# Editing an antibody against a Blautia HPr protein

The target is a PTS HPr component family protein from Blautia: MCERTVRFSEINEIKEFVSAACRCKFDIDVVSGRIVIDAKSILGMLSLNWDEELRVVYEEQDPQFENVLQKYMTS

The starting antibody Fv, numbered sequentially along each chain, is: VH: QITLKESGPTLVKPTQTLTLTCTVSGFSLTDFGVNWIRQPPGKALEWLGVILLNDLKVYNAAFMSRLTITKDNSKNQVVLTMNNMDPVDTATYYCARGLSVSRDDEFAYWGQGTLVTVSS VL: DIQMTQSPSSLSASVGDRVTITCKASQDISDLVAWYQQKPGKAPKLLIYDASTRATGVPDRFSGSGYGTDFTFTISSLQPEDIATYFCQQLYDIPITFGQGTKLEIK

Predicted complex (target, then binder):
């Protein structure tokens, strides 16, 4: 179980993140406070508060996904 | 029971503004977004746009210049406004719940649809 | 915008036949495809999501497969009540887009 903290500033960043998540075979969750969203859902991801840090929670490491995560990591 | 129901005029003259209301029950608009989709007779469904739980509005670029989606969370209503109607806009208009806490929820609940005819 | 090209446009089959409908996406959309059944005068009904997962209450005869750009929807043994138009939908990117539909008739 892996966890990273990220922040997005515009819709195109969210689209890139969702696209990377969609290529993974494992589940990826994004947590904002009490809300848990499927990272593979573009409409779900657009529903989050983008001006906040978000927690990305996932089961396996994937090098391509990790490369995309690094672009938006805050810690 | 989750329901959505479209209401509004069934006949609109060219150049007029269409206003449709989607009334929802069994869920809160603070928890789920609502999409508008239309289907011209005998043609494919066209996604018009969505108003999300966070009030973000996302429109299909093809309709963006004349489309507005608003909501009133306390009234359980989502309103579609489309300006400058033309006979090619004749279609059945649907609202559908769309937000994936899981992917099996997206577009699983639709209203019955309302036929809007645009003619002189 | 992502185009979903569906084939065939119509088909006629007998009760008990295996029916196959395909969708091709204009770009890689992973498994983010749903399939719907629509009867005349009714709203679409979700049958399959994530390319291959049946929605709740959907009979086992309905199935889907595919990944990337090529997707298949199958009715393993056609029943009289399956007369409808079937179409695919991509949920990979906005705007959300739909296939043009396949009208299925019983001969």
């Amino acid at each position: 179980m892996c966890e990273r903290t990220v922040r997005f500033s515009e819709i195109n960043e969210i689209k890139e993140f969702v696209s990377a998540a969609c290529r993974c075979k494992f589940d990826i969750d994004v947590v904002s406070g009490r809300i848990v969203i499927d990272a593979k859902s573009i409409l779900g991801m657009l529903s989050l508060n983008w001006d906040e840090e978000l927690r990305v929670v996932y089961e396996e490491q994937d090098p391509q996904f990790e490369n995309v995560l690094q672009k938006y990591m805050t810690s | 029971q989750i329901t959505l129901k479209e209401s509004g005029p069934t006949l609109v003259k060219p150049t007029q503004t269409l206003t449709l209301t989607c009334t929802v029950s069994g869920f809160s608009l603070t928890d789920f977004g609502v999409n508008w989709i239309r289907q011209p007779p005998g043609k494919a469904l066209e996604w018009l746009g969505v108003i999300l739980l966070n009030d973000l509005k996302v429109y299909n670029a093809a309709f963006m210049s004349r489309l507005t989606i608003t909501k009133d969370n306390s009234k359980n209503q989502v309103v579609l406004t489309m300006n400058n109607m033309d006979p090619v806009d004749t279609a059945t208009y649907y609202c559908a719940r769309g937000l994936s806490v899981s992917r099996d929820d997206e577009f699983a609940y639709w209203g019955q649809g309302t036929l809007v005819t645009v003619s002189s | 915008d992502i185009q979903m090209t569906q084939s065939p446009s119509s088909l006629s089959a007998s009760v008990g036949d295996r029916v196959t409908i395909t969708c091709k996406a204009s770009q890689d959309i992973s498994d983010l495809v749903a399939w719907y059944q629509q009867k005349p005068g009714k709203a679409p009904k979700l049958l399959i999501y994530d390319a291959s997962t049946r929605a709740t209450g959907v009979p086992d005869r309905f199935s889907g497969s595919g990944y990337g750009t090529d997707f298949t929807f199958t009715i393993s043994s056609l029943q009289p009540e399956d007369i409808a138009t079937y179409f695919c939908q991509q949920l990979y990117d906005i705007p959300i887009t739909f296939g043009q539909g396949t009208k299925l008739e019983i001969k």

All structures and binding outcomes described here are computed predictions, and none has been measured.

## CDR-H2 and the target backbone

What happens when heavy-chain N54V, R103L and F107W are made together? In CDR-H2, N54 rests against target S47 and hydrogen bonds to the backbone of target L46, S47 and L48. In CDR-H3, R103 forms a salt bridge with target D38 and lies against target K40, while F107 grazes target L43.

The modelled interaction gets much weaker, and the mutant cannot be placed reliably on the target. Valine and leucine cannot make the polar contacts of the residues they replace, which is a plausible cause, but no single edit can be blamed.

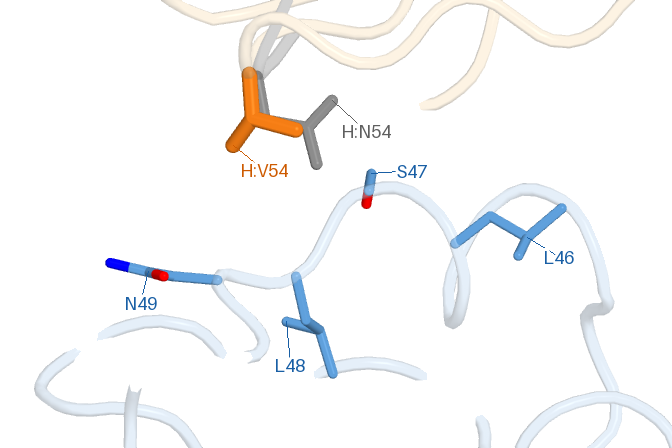
Heavy-chain N54V, with the old side chain in gray, the new one in orange, and target L46, S47, L48 and N49 in blue. Each close-up shows one of several predicted models, with close polar atoms joined by dashes; a bond that most other predictions lack is treated as absent in the text.

What about heavy-chain N54D alone? This keeps the shape of the asparagine that bonds to the target backbone, but exchanges its amide for a carboxylate.

The result is a weaker modelled interaction. D54 only brushes target N49, and the backbone hydrogen bonds are gone. Elsewhere, heavy-chain L99 loses its packing against target G44, and light-chain I94 meets target L46. The likely reason is that asparagine can donate hydrogen bonds to backbone carbonyls, which a charged aspartate cannot.

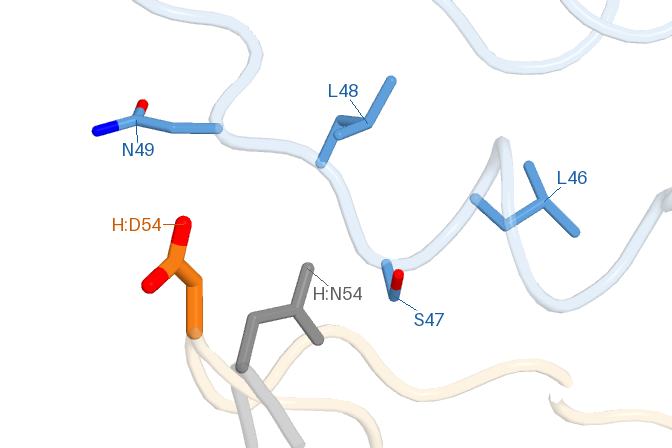
Heavy-chain N54D beside target L46, S47, L48 and N49.

How do heavy-chain N54I and L99Y fare with light-chain D93M? Besides the backbone bonds of N54, the original contacts here are L99 against target G44 and a salt bridge from D93 to target K15.

This mutant's modelled interaction is much weaker, with no dependable binding pose. Isoleucine has no side-chain hydrogen bond donor, so the result fits a need for the amide at heavy-chain 54. Removing the light-chain charge or adding a bulky tyrosine could also contribute.

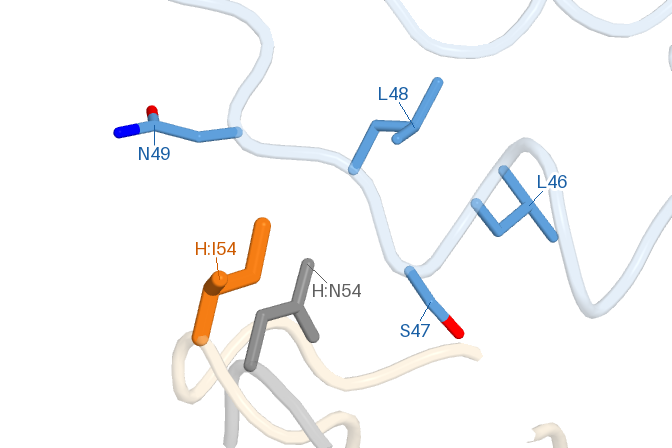
Heavy-chain N54I with the target stretch from L46 to N49.

## Around target C22, S41 and L43

What comes of combining heavy-chain L53Y and E106D with light-chain L32M? L53 sits against target S47, E106 hydrogen bonds to target S41, and L32 touches target C22.

The modelled interaction weakens, and the pose is too uncertain to read contacts from. A larger ring, a shorter acid and a more flexible hydrophobic side chain could each disturb the fit, but their effects cannot be separated.

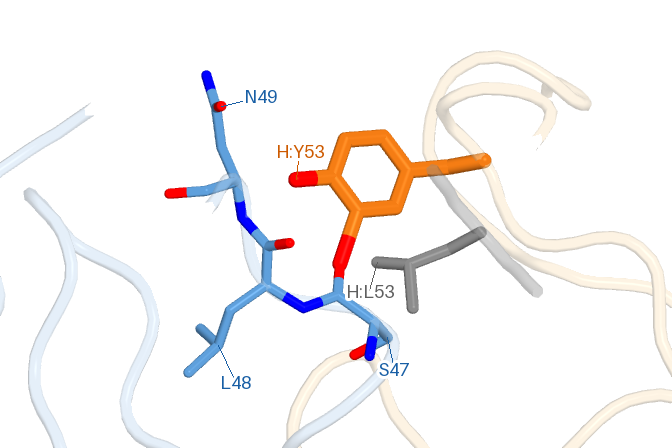
Heavy-chain L53Y near target S47, L48 and N49.

What if the edits are all in the light chain, as I29V, L32N and P95R? Of the original residues, only L32 has a steady contact, with target C22.

Here the modelled interaction becomes far weaker, and no trustworthy pose emerges. Asparagine may be a poor partner for the nonpolar cysteine. The other edits could act indirectly, since I29 and P95 probably help shape CDR-L1 and CDR-L3.

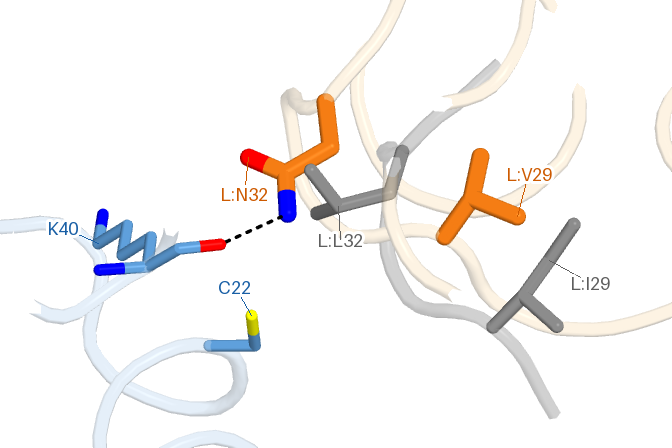
Light-chain L32N and I29V, with target C22 and K40.

How does CDR-H3 respond to heavy-chain L99I, S100F and F107Y? L99 lies against target G44, while S100 and F107 just reach target I37 and L43, respectively.

The modelled interaction stays about the same, so the starting sequence remains the working design. I99 has no steady contact, and F100 and Y107 touch as lightly as their predecessors. Heavy-chain L52 loses its packing with target S47, and heavy-chain E106 its bond to target S41. The larger side chains apparently find little extra surface to cover.

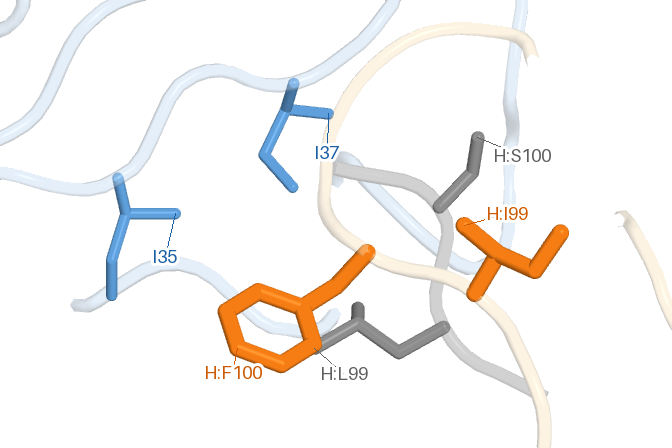
Heavy-chain S100F and L99I near target I35 and I37, with the old binder laid onto the new pose.

What do heavy-chain N35R and S100Q do alongside light-chain I94R? N35 skims target L43, S100 skims target I37, and I94 rests against target K15.

Together they make the modelled interaction much weaker and leave the binding pose unresolved. An arginine near target K15 could be repelled, and another may fit badly beside the hydrophobic target L43, though neither is tested alone.

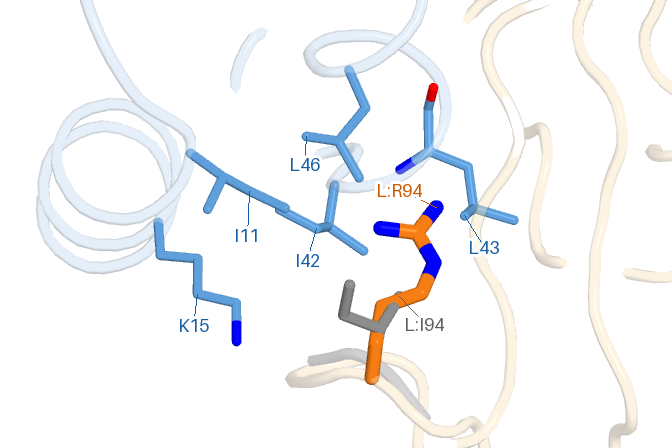
Light-chain I94R laid onto the earlier design's pose, with target I11, K15, I42, L43 and L46.

## CDR-L1 and the target helix

What does light-chain S30Y change? The small serine touches target C22 and hydrogen bonds to its backbone.

The modelled interaction gets stronger, and S30Y enters the working design. Y30 gives up the hydrogen bond but lies against both target C22 and R23. A broad aromatic ring can cover more of this helix, which probably outweighs the lost bond.

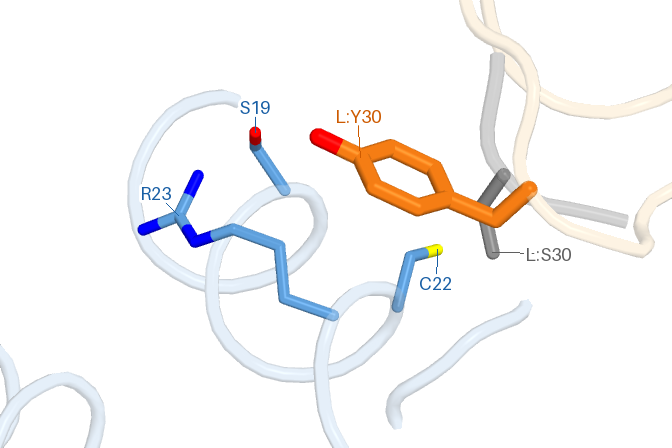
Light-chain S30Y beside target S19, C22 and R23.

## CDR-H3 and the target strand

What follows from reversing a charge with heavy-chain R103E? The arginine pairs with target D38, but also sits close to the positive target K40.

There is little change in the modelled interaction, and the working design keeps R103. E103 makes no steady contact, while heavy-chain S102 gains a hydrogen bond to the backbone of target D38. That bond, along with relief from repulsion by target K40, may offset the missing salt bridge.

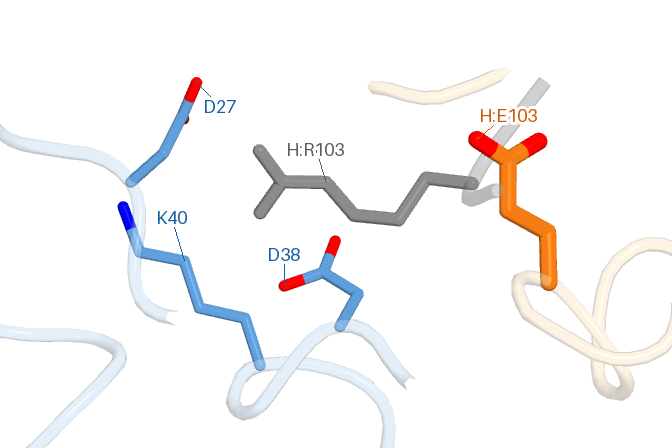
Heavy-chain R103E with target D27, D38 and K40.

How about heavy-chain T30E, L99E and V101W? In the working design, T30 has no lasting target contact, L99 only grazes target G44, and V101 brushes target V36, I37 and D38.

The modelled interaction again holds roughly level, and the edits are not kept. Neither glutamate finds a steady partner, and W101 makes only glancing contact with target I37. Heavy-chain L56, R103 and D104 gain packing against target L46, S41 and L43, respectively, without a net benefit. The edited positions seem too peripheral to matter much.

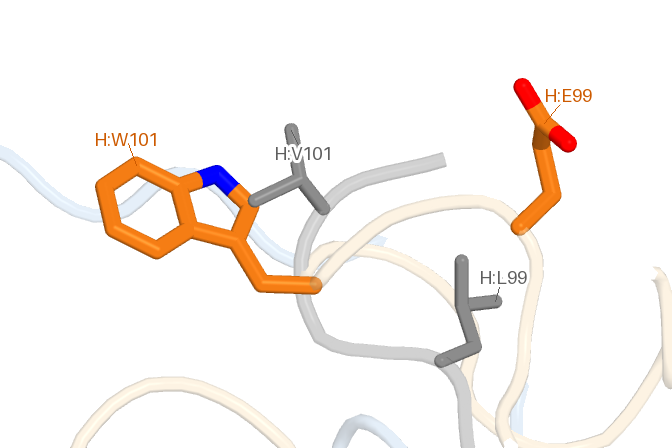
Heavy-chain V101W and L99E, with the old binder laid onto the new pose.

## CDR-H2 at target S47

What is the effect of heavy-chain L53K? The leucine leans on target S47 but has no polar group on its side chain.

A stronger modelled interaction results, and L53K joins light-chain S30Y in the working design. K53 keeps the packing and adds a hydrogen bond to target S47. Heavy-chain L56 also settles against target L46, while heavy-chain D104 gains a backbone hydrogen bond to target S41 and contact with target L43. Lysine probably suits this spot because its carbon chain can stand in for leucine while its amine reaches the serine hydroxyl.

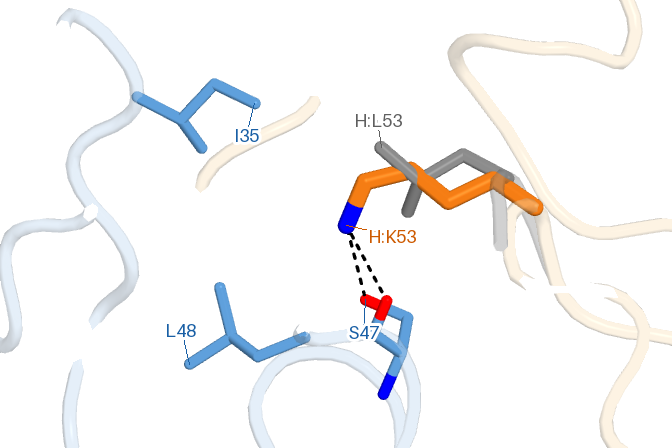
Heavy-chain L53K with target I35, S47 and L48.

## CDR-L3 and CDR-H3

Does light-chain L91E make a difference? The leucine makes only faint contact with target I42.

The modelled interaction is essentially unchanged, so the working design stays as it is. E91 touches target I42 just as faintly, which suggests that the position is loose enough to accept a charge.

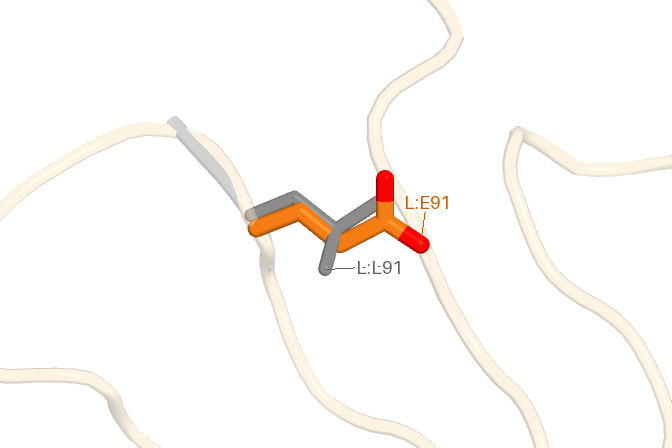
A close-up of light-chain L91E.

And what of heavy-chain V101I? The valine sits just within reach of target I35 and I37.

This also leaves the modelled interaction about where it was, and the mutant is set aside. I101 skims the same residues, so an extra carbon is apparently too little to create close packing.

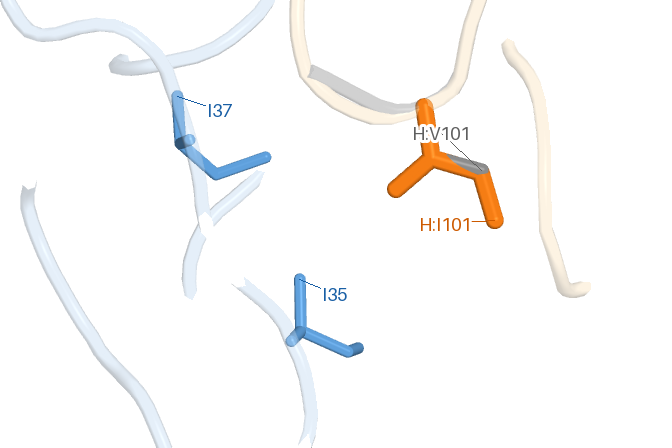
Heavy-chain V101I near target I35 and I37.

What happens when heavy-chain V101I and light-chain L91E are combined with heavy-chain D104G? V101 and L91 have the light contacts just described, while D104 lies against target L43 and uses its backbone to hydrogen bond to target S41.

The modelled interaction strengthens, and all three edits pass into the working design. G104 keeps the backbone bond but loses the packing, and the contacts of I101 and E91 remain marginal. Glycine may let CDR-H3 bend into a better fit. The other two edits are neutral individually, which points toward D104G, but it is never tested alone and the gain may depend on the combination.

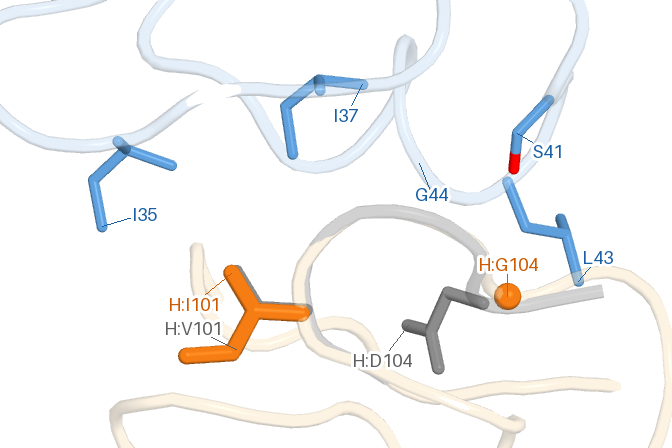
Heavy-chain D104G and V101I, with target I35, I37, S41, L43 and G44.

## CDR-H2 at target L46

How does the interface take heavy-chain L52N? The leucine nestles against target L46 and S47, and asparagine is a polar residue of similar size.

The modelled interaction turns much weaker, so L52 stays. N52 still touches target S47 and hydrogen bonds to the backbone of target L46, but no longer packs against that leucine. Heavy-chain N54 loses its own bond to the L46 backbone, and both it and heavy-chain K53 lose their packing with target S47.

A new bond from N54 to target N49 does not compensate, nor do contacts from heavy-chain F107 and light-chain I96 to target L43. Leucine probably supplies hydrophobic contact while also holding its CDR-H2 neighbours in position.

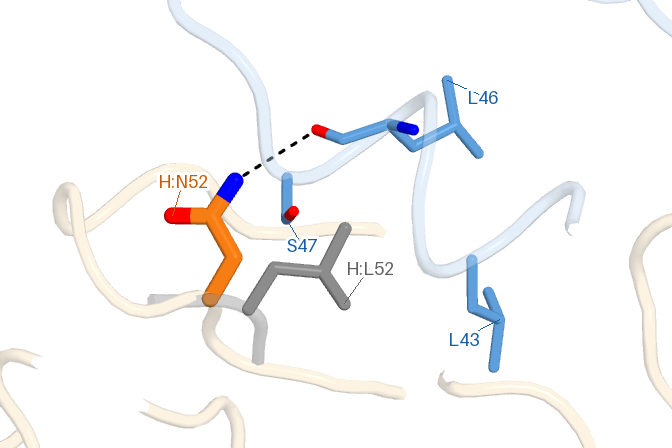
Heavy-chain L52N beside target L43, L46 and S47.

## The whole interface

The best design carries heavy-chain L53K, V101I and D104G with light-chain S30Y and L91E, and its modelled interaction is much stronger than that of the start.

Its sequence is: VH: QITLKESGPTLVKPTQTLTLTCTVSGFSLTDFGVNWIRQPPGKALEWLGVILKNDLKVYNAAFMSRLTITKDNSKNQVVLTMNNMDPVDTATYYCARGLSISRGDEFAYWGQGTLVTVSS VL: DIQMTQSPSSLSASVGDRVTITCKASQDIYDLVAWYQQKPGKAPKLLIYDASTRATGVPDRFSGSGYGTDFTFTISSLQPEDIATYFCQQEYDIPITFGQGTKLEIK

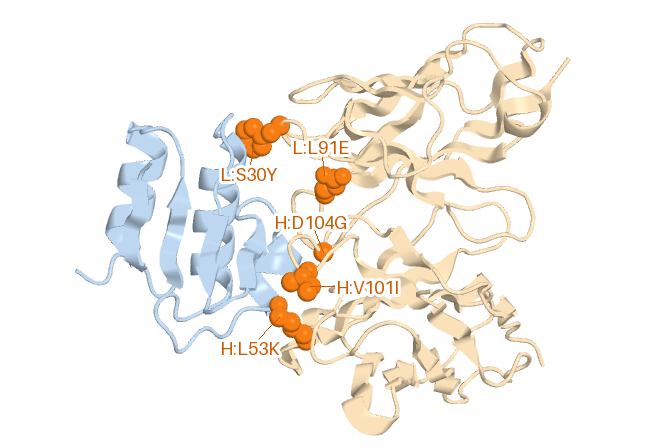
The final complex, with the target in pale blue, the binder in pale orange, and side chains that differ from the start as orange spheres.

In this confidently predicted interface, the clearest preferences lie in CDR-H2. The predictions favor a hydrophobic leucine at heavy-chain 52 against target L46, a lysine at 53 that both packs and hydrogen bonds with target S47, and an asparagine at 54 to bond with the target backbone. Heavy-chain L56, which is never edited, covers target I11, L46 and W50.

On the target helix, the predictions favor tyrosine over serine at light-chain 30, spanning target C22 and R23. Light-chain L32 and Y92 also meet target C22, Y92 bonds to target S19, and light-chain D93 pairs with target K15. Nearby, light-chain framework residue Y67 touches target K25. None of these supporting contacts is tested on its own.

CDR-H3 holds on largely through polar contacts. Heavy-chain S102 bonds to the backbone of target V36 and D38, G104 to target S41, and D105 to target S41 and the backbone of I42 and L43. Glycine is favored at heavy-chain 104, at least alongside heavy-chain I101 and light-chain E91. The salt bridge from heavy-chain R103 appears replaceable, and added bulk at heavy-chain 100 and 101 shows no clear benefit of its own.

Above all, the predictions argue against giving up the amide at heavy-chain 54 or trading the leucine at heavy-chain 52 for polar asparagine. More tentatively, because the evidence comes from combined edits, they disfavor replacing light-chain L32, D93 or P95, and placing arginine near target K15 or L43.